The binder covers a largely nonpolar surface of a COMM domain-containing protein from Gamasina, formed by several strands and the helical stretch at the end of the chain. It lies there as two helices, preceded by a short loop.

Target sequence: MFSSTELKTLQLALPTLNSLSVADLECLCNAAIARIKAETTPSNERHLGDSLQLSSYQLTTCLSGLHCVLQSCVLHLTKPLALLKSLQELGLTAELAEKIASVWALNAQSLVSWARGDQTIQGKRLFLVSWEISSNVPNPQPGVALAFRVGDEQKVLQLDRAQLQMLFDRLQDVQKELDDLIV

Starting binder: ETITAEEFIEIIDEVFRQPIEYVRAALASSSGGGSSSSRRLRRILRRALPQVREFKRFFEAFLEALEELEQ

Computed backbone of the complex, before any changes:
């Protein structure tokens, strides 16, 4: 079962996903797994998007959608056949849904083991629940409204472009600090 | 429920920077930690990084979408 946020992300990705060959979809699934395990970089993901002729937006929505699917499966210990049925009900073709379910089945033990280790480190988890990108009605400038969860609390905010840029820059600083320590 | 962008920055710092600060403090206080300490510290960093990368990618995609709307 997918949350409303997961459904929205998947629905945005669906036209792009349904346009892919089974082989291309498998590449994206493996990239999502690598993303979950922190075994990839943004540069590697951009190269994949270029080779699949996907825009940055298409790549991001597809990878985030597949990431959400796999994380939901880890959380609920979803059986591959149940995942297959849920994906077909969402609107994926049978062939593509079968590939995703197969990738989940083959990687389930590894992903569950990785997630169990995650619970020993404290700190609140941050989840993006939903978003809405708006043109300037009623606002004079475009913006984004976000709903997210931190721990057990849901919070909402509205951001204009400058605020969104400031937050992106802060996340980039954090990522650089992490990259410097992981070497 | 409804927060400001500045409050969200505080949440980013709490969620993402506190694990980093924990690791730095542990490294500074231990000049030769054992392999289990090093493995635990690497695990902390490897779990934080994907979340940061995912949010960064979403915000990058949002910025691109807003730029297209502003045309």
């Amino acid at each position: 079962m997918f949350s409303s946020t997961e459904l929205k992300t998947l629905q945005l990705a669906l036209p792009t996903l349904n346009s892919l060959s089974v082989a291309d979809l498998e590449c994206l699934c493996n990239a999502a797994i690598a993303r979950i395990k922190a075994e990839t970089t943004p540069s590697n993901e951009r190269h994949l998007g270029d080779s699949l002729q996907l825009s940055s937006y298409q790549l991001t929505t597809c990878l985030s959608g597949l990431h959400c699917v796999l994380q939901s499966c880890v959380l609920h210990l979803t059986k591959p056949l149940a995942l297959l049925k849920s994906l077909q009900e969402l609107g994926l073709t049978a062939e593509l849904a079968e590939k995703i379910a197969s990738v989940w089945a083959l990687n389930a033990q590894s992903l569950v083991s990785w997630a169990r280790g995650d619970q020993t480190i404290q700190g609140k988890r941050l989840f993006l629940v939903s978003w809405e990108i708006s043109s300037n009605v009623p606002n004079p400038q475009p913006g984004v409204a976000l709903a997210f969860r931190v721990g057990d609390e849901q919070k909402v905010l509205q951001l204009d472009r400058a605020q969104l840029q400031m937050l992106f820059d802060r996340l980039q600083d954090v990522q650089k600090e992490l990259d410097d320590l992981i070497v | 429920e409804t927060i400001t962008a500045e409050e969200f920055i505080e949440i980013i710092d709490e969620v993402f920077r506190q694990p980093i600060e924990y690791v730095r403090a542990a490294l500074a206080s231990s000049s030769g930690g054992g392999s289990s300490s090093s493995r635990r510290l690497r695990r902390i960093l490897r779990r934080a990084l994907p979340q940061v990368r995912e949010f960064k990618r979403f915000f990058e995609a949002f910025l691109e979408a807003l730029e297209e709307l502003e045309q």

All structures and outcomes here are computed, and none has been confirmed by experiment. Each step mutates the binder and is compared with the parent sequence, the highest-ranked design up to that point.

What does A61G/L63I/E67A/L69M do in the second helix? The rank hardly moves, so the parent sequence stays. I63 keeps leucine's contacts with target L164, Q165 and F168 and adds R161, which A67 also touches. M69 reaches I133, while position 61 has no steady partner.

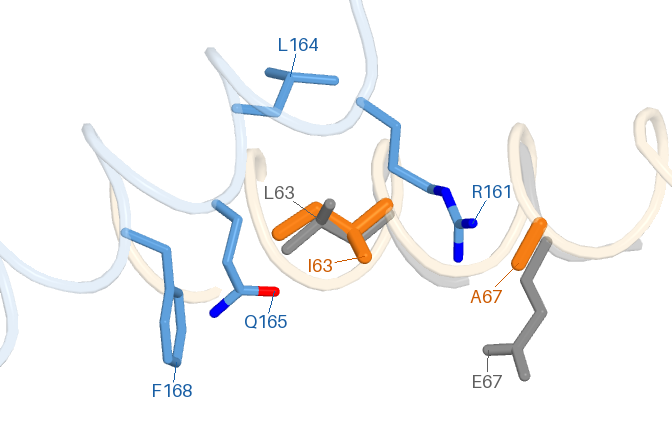
L63I and E67A beside target R161, L164, Q165 and F168, with old side chains gray, new ones orange and target residues blue. Dashes in these pictures mark polar contacts in a single prediction; the description keeps to bonds found in a majority of the models.

How does T2N/F55N/F59P fare? It brings a large predicted loss. N55 only grazes target L126 and L171, P59 gives up L146, L164 and L167, and N2 loosens from V156 as the binder repositions. Losing two rings from a nonpolar surface probably hurts, and proline may also distort the helix.

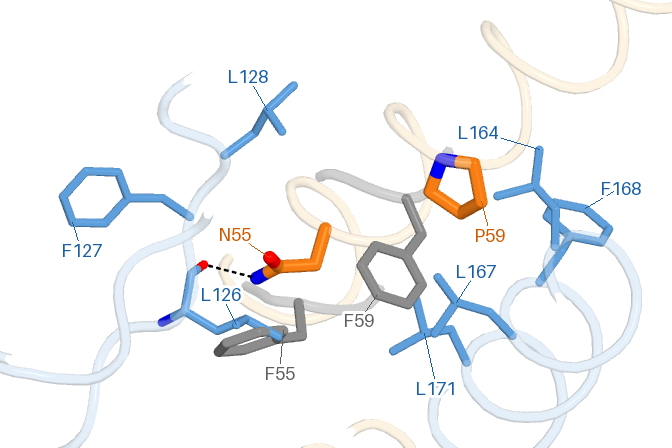
F59P and F55N with target L126, L128, L164, F168 and L171.

What follows from R40K/L49V/F58Y/E64H? No clear change, and nothing is kept. Y58 rests against target L128 and W131 as phenylalanine does, and the shorter V49 holds L178 but loses I182. K40 only brushes the target, and position 64 stays free.

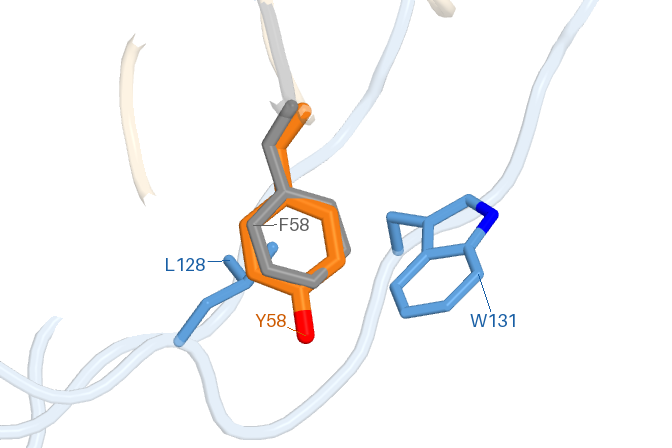
F58Y next to target L128 and W131.

Where does F8E/V15T/L69R rank? Lower. In the first helix, F8 sits among target L126, F148, L157 and L167, of which E8 retains only L157, and a charge likely suits this oily site poorly. T15 loses its faint contacts, and although R69 adds I133, the binder settles differently and lets go of a backbone hydrogen bond to V156.

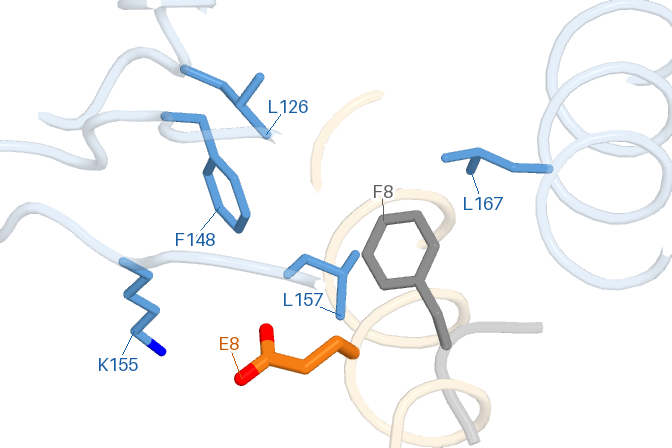
F8E among target L126, F148, L157 and L167.

What about I12A/F16V/R24H/R43K? The predicted loss is large. Binder positions 12 and 16 both withdraw from target L171, and H24 forfeits arginine's salt bridge to E177 and its contact with L181. Position 43 has no steady partner either way. The smaller side chains plausibly leave the first helix too loosely fitted.

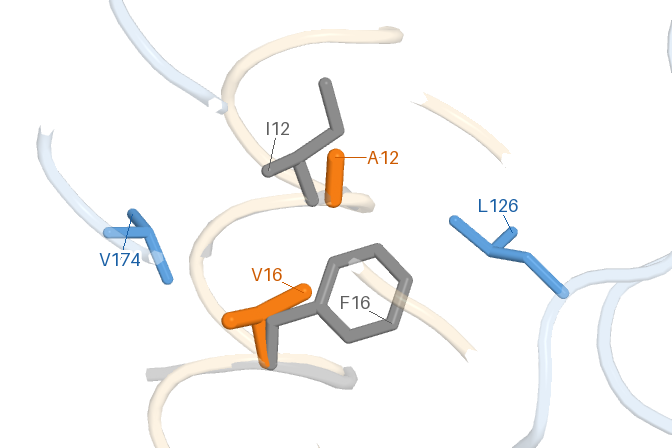
F16V and I12A with target L126 and V174.

How does E64K/L69I compare? It comes out level and is set aside. Position 64 makes no steady contact with either charge, and I69 meets target P142 just as leucine does.

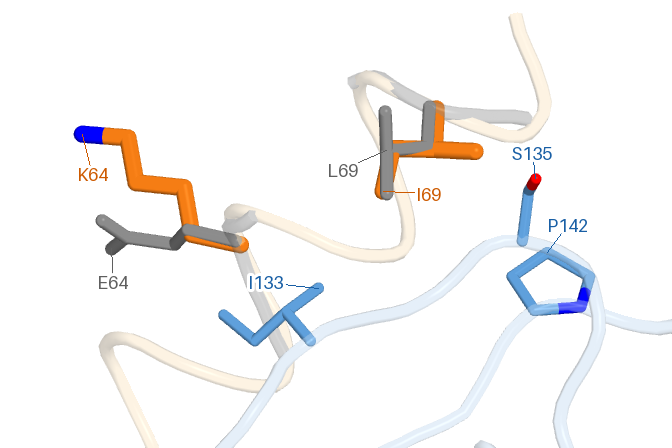
L69I and E64K, shown with target I133, S135 and P142.

What is the effect of F8M/E54I? A predicted gain, making this the parent sequence. Flexible, nonpolar M8 preserves the ring's contacts with target L126, F148, L157 and L167. I54 reaches Q71, L75 and A115, where glutamate has no steady partner. That added nonpolar contact may help, but neither mutation is tested alone.

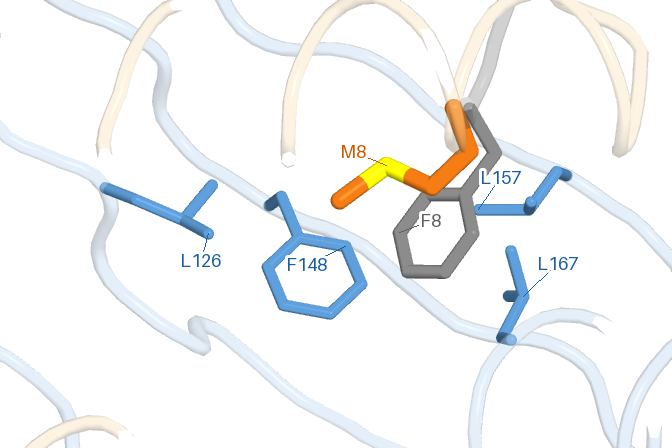
F8M among target L126, F148, L157 and L167.

How does Y22S/R53N/F59I turn out? It ranks lower. S22 leaves target Q122, N53 drops the salt bridge to D179, and I59 no longer reaches L146, F148 or L171. Isoleucine is nonpolar but may be too short to fill the space the ring occupies.

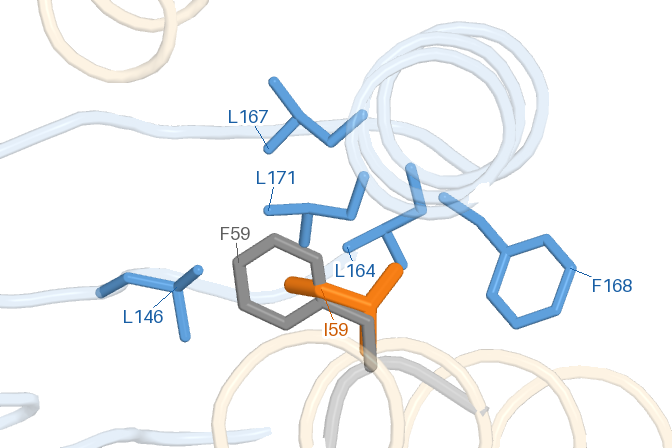
F59I with target L146, L164, L167, F168 and L171.

What happens with R24K/K56H/F58H/F59Y? The design falls far below the parent sequence. K24 still touches target L181, but H56 keeps only Q172 and H58 only L128. Y59 forms a hydrogen bond to Q165 while leaving L146, F148, L167 and L171, which suggests that its hydroxyl is hard to accommodate in the pocket.

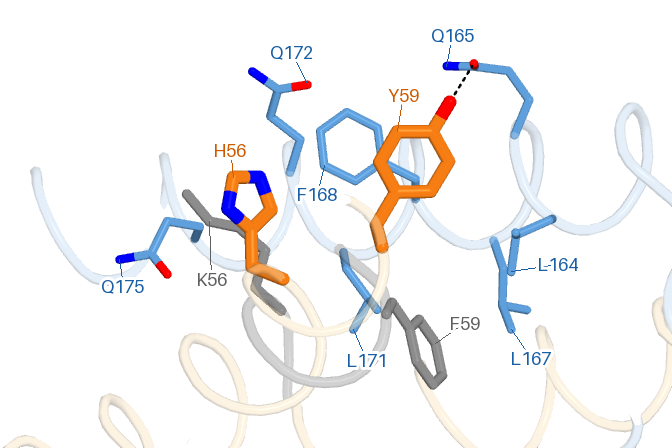
F59Y and K56H near target L164, Q165, F168, Q172 and Q175.

What comes of Y22F/F58S/L66A? A large predicted loss. F22 loses target Q122, S58 has no steady contact where the ring meets L128 and W131, and A66 retreats from G143 and R161, scarcely reaching P142. Shrinking both second-helix residues at once probably leaves too much surface uncovered.

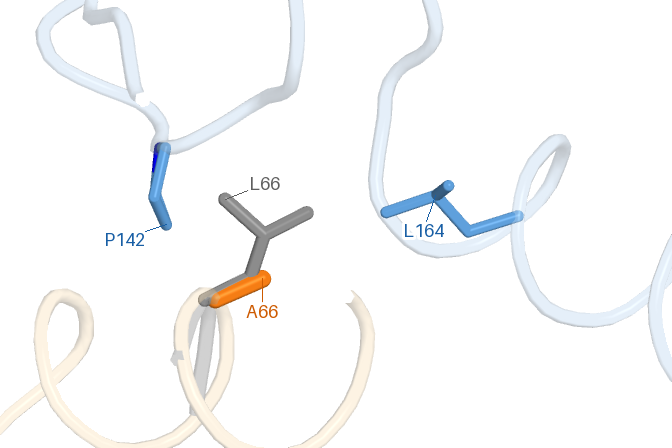
L66A near target P142 and L164.

Where does I20Y/F58V/F59N land? Far lower. Y20 maintains the contact with target L178, but V58 only skims L128. N59 touches F168 and hydrogen-bonds to the backbone of L164, apparently a poor exchange for the ring's broad nonpolar contact.

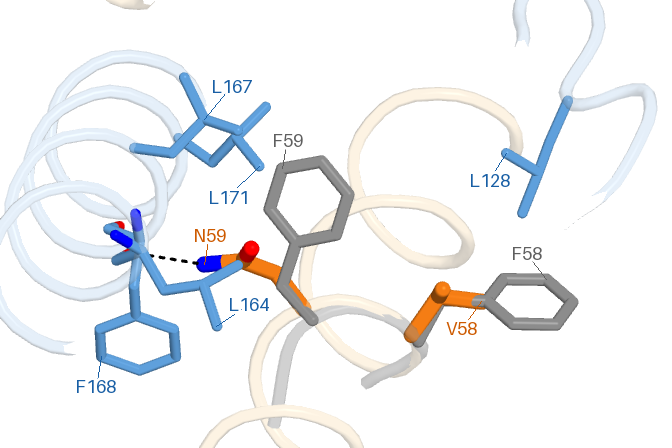
F59N and F58V with target L128, L164, L167, F168 and L171.

What does E1S/I9L/L49D do? It ranks higher and becomes the parent sequence. In the opening loop, S1 retains backbone hydrogen bonds to target Q154 and V156, shedding both a salt bridge to K155 and a like-charge approach to E153. L9 keeps isoleucine's partners. D49 trades L178 for a hydrogen bond to Q175, yet sits near negative D179. These mixed changes do not clearly explain the gain.

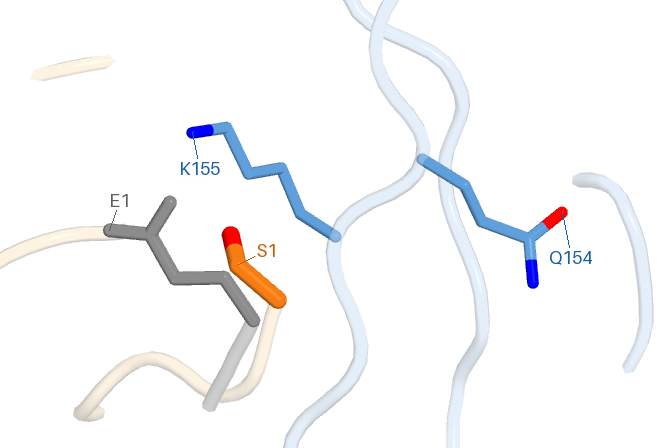
E1S beside target Q154 and K155.

How does A48I/R53N/F55L/L66V fare? This is a predicted gain, and the whole set passes into the parent sequence. The larger I48 adds target Q122 to L178, and V66 adds L164 to P142, G143 and R161. L55 holds L126 and L171 but releases F127 and F148, while N53 loses the D179 salt bridge, evidently an affordable loss here. Better nonpolar fit is plausible, though no single mutation can be credited.

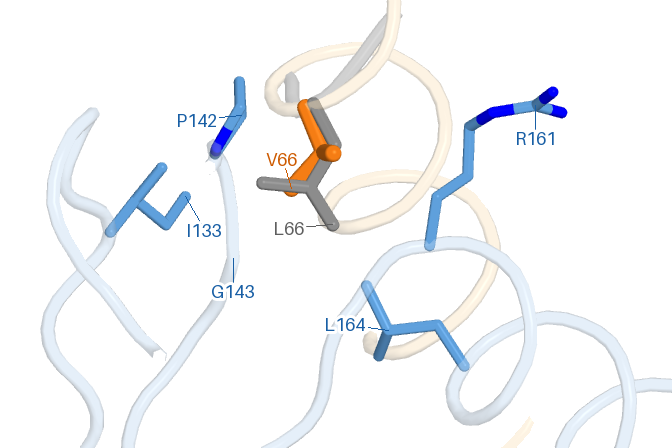
L66V with target P142, G143, R161 and L164.

What results from I3L/I11M/R57K? A predicted loss. L3 keeps its backbone bond to target V156 but slips off L157, and M11 exchanges L126 for K155. Position 57 stays free. The shape of isoleucine may matter along these strands, since both replacements are also nonpolar.

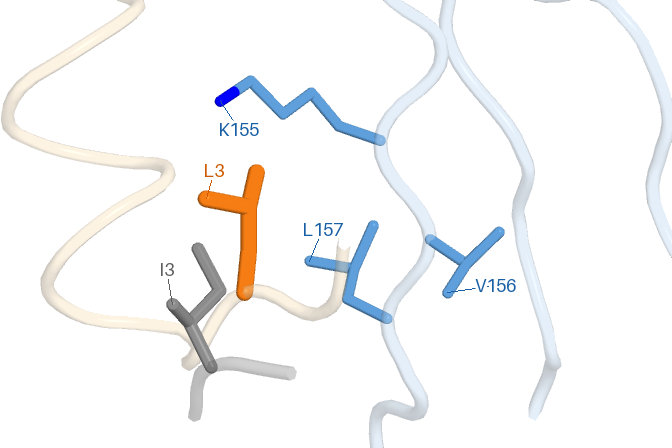
I3L alongside target K155, V156 and L157.

And F58Q/E70N? The rank is essentially unchanged, so the parent sequence stands. Q58 keeps target L128 but loses W131, and N70 keeps P142 without the salt bridge to R161. Neither that ring nor that charge seems essential, which cautions against blaming position 58 alone for earlier losses.

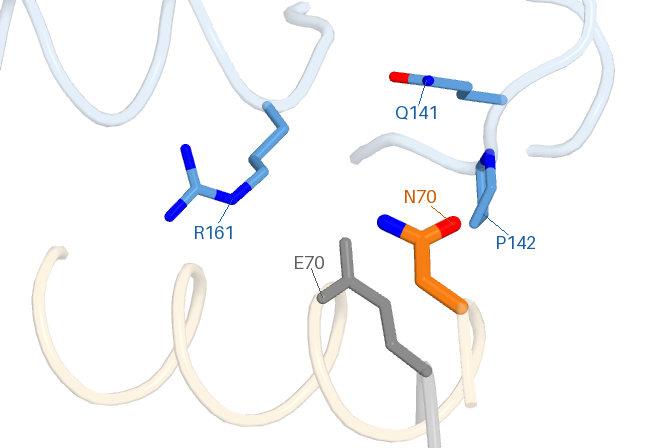
E70N near target Q141, P142 and R161.

How does V15L/R43E/R57M/L69Y compare? It ranks lower. L15 touches target K124 and L126 as valine does, M57 reaches K79 and P80, Y69 hydrogen-bonds to S135, and E43 stays free. Binder E14 loses its salt bridge to K124, but the contacts offer no clear explanation.

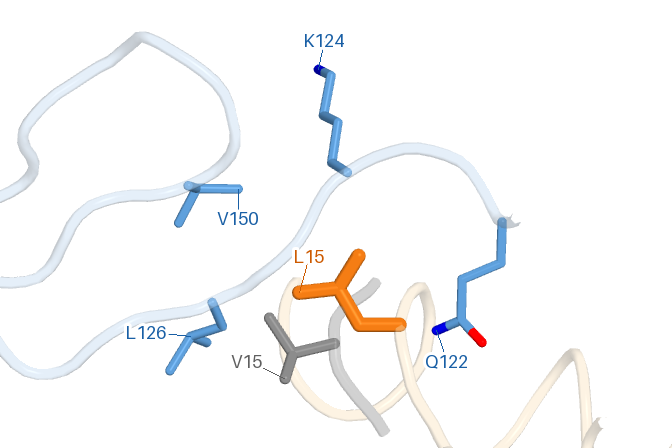
V15L among target Q122, K124, L126 and V150.

What is the effect of R17Y/N53K? Neither a gain nor a loss emerges, and the pair is not kept. Y17 lies along target R170, V174 and E177, and K53 rests against Q175. Removing arginine ends both a repulsion from R170 and a salt bridge to E177, effects that may cancel.

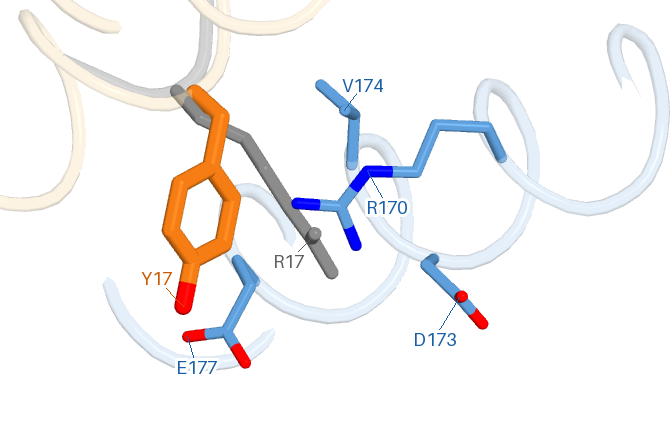
R17Y with target R170, D173, V174 and E177.

The best design overall combines F8M/E54I, E1S/I9L/L49D and A48I/R53N/F55L/L66V. It ranks far above the start and has a confidently predicted interface, although I54 is no longer among its steady contacts.

Final binder: STITAEEMLEIIDEVFRQPIEYVRAALASSSGGGSSSSRRLRRILRRIDPQVNILKRFFEAFLEAVEELEQ

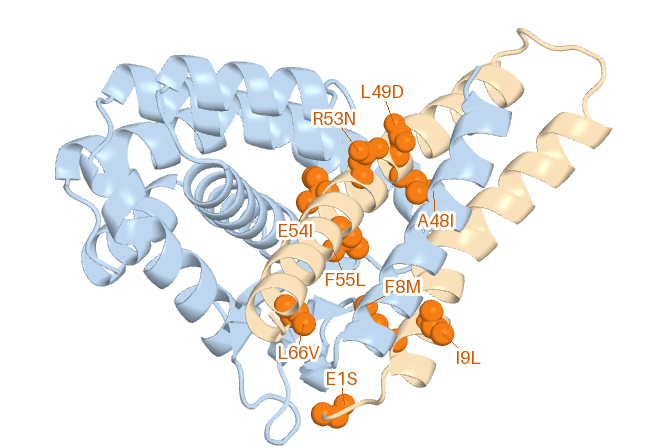
The final complex, with the target pale blue, the binder pale orange and side chains that differ from the start as orange spheres.

For this target, the predictions favor a broad nonpolar core. Binder F59 fills the pocket around target L146, F148, L164, L167, F168 and L171, and every design replacing it ranks lower, though always with other mutations present. It is flanked by F62, methionine or phenylalanine at 8, leucine or phenylalanine at 55, and leucine or valine at 66. The higher-ranked designs also keep I3, I11, I12 and F16, along with the opening loop's backbone bonds to target V156, and the best has I48 against target Q122 and L178.

The rim appears more forgiving: binder position 64 accepts either charge, and the salt bridges from 17, 53 and 70 can each be lost without an overall predicted cost. What the predictions disfavor is a charge at 8, a polar residue or proline at 59, and shrinking neighboring nonpolar side chains together.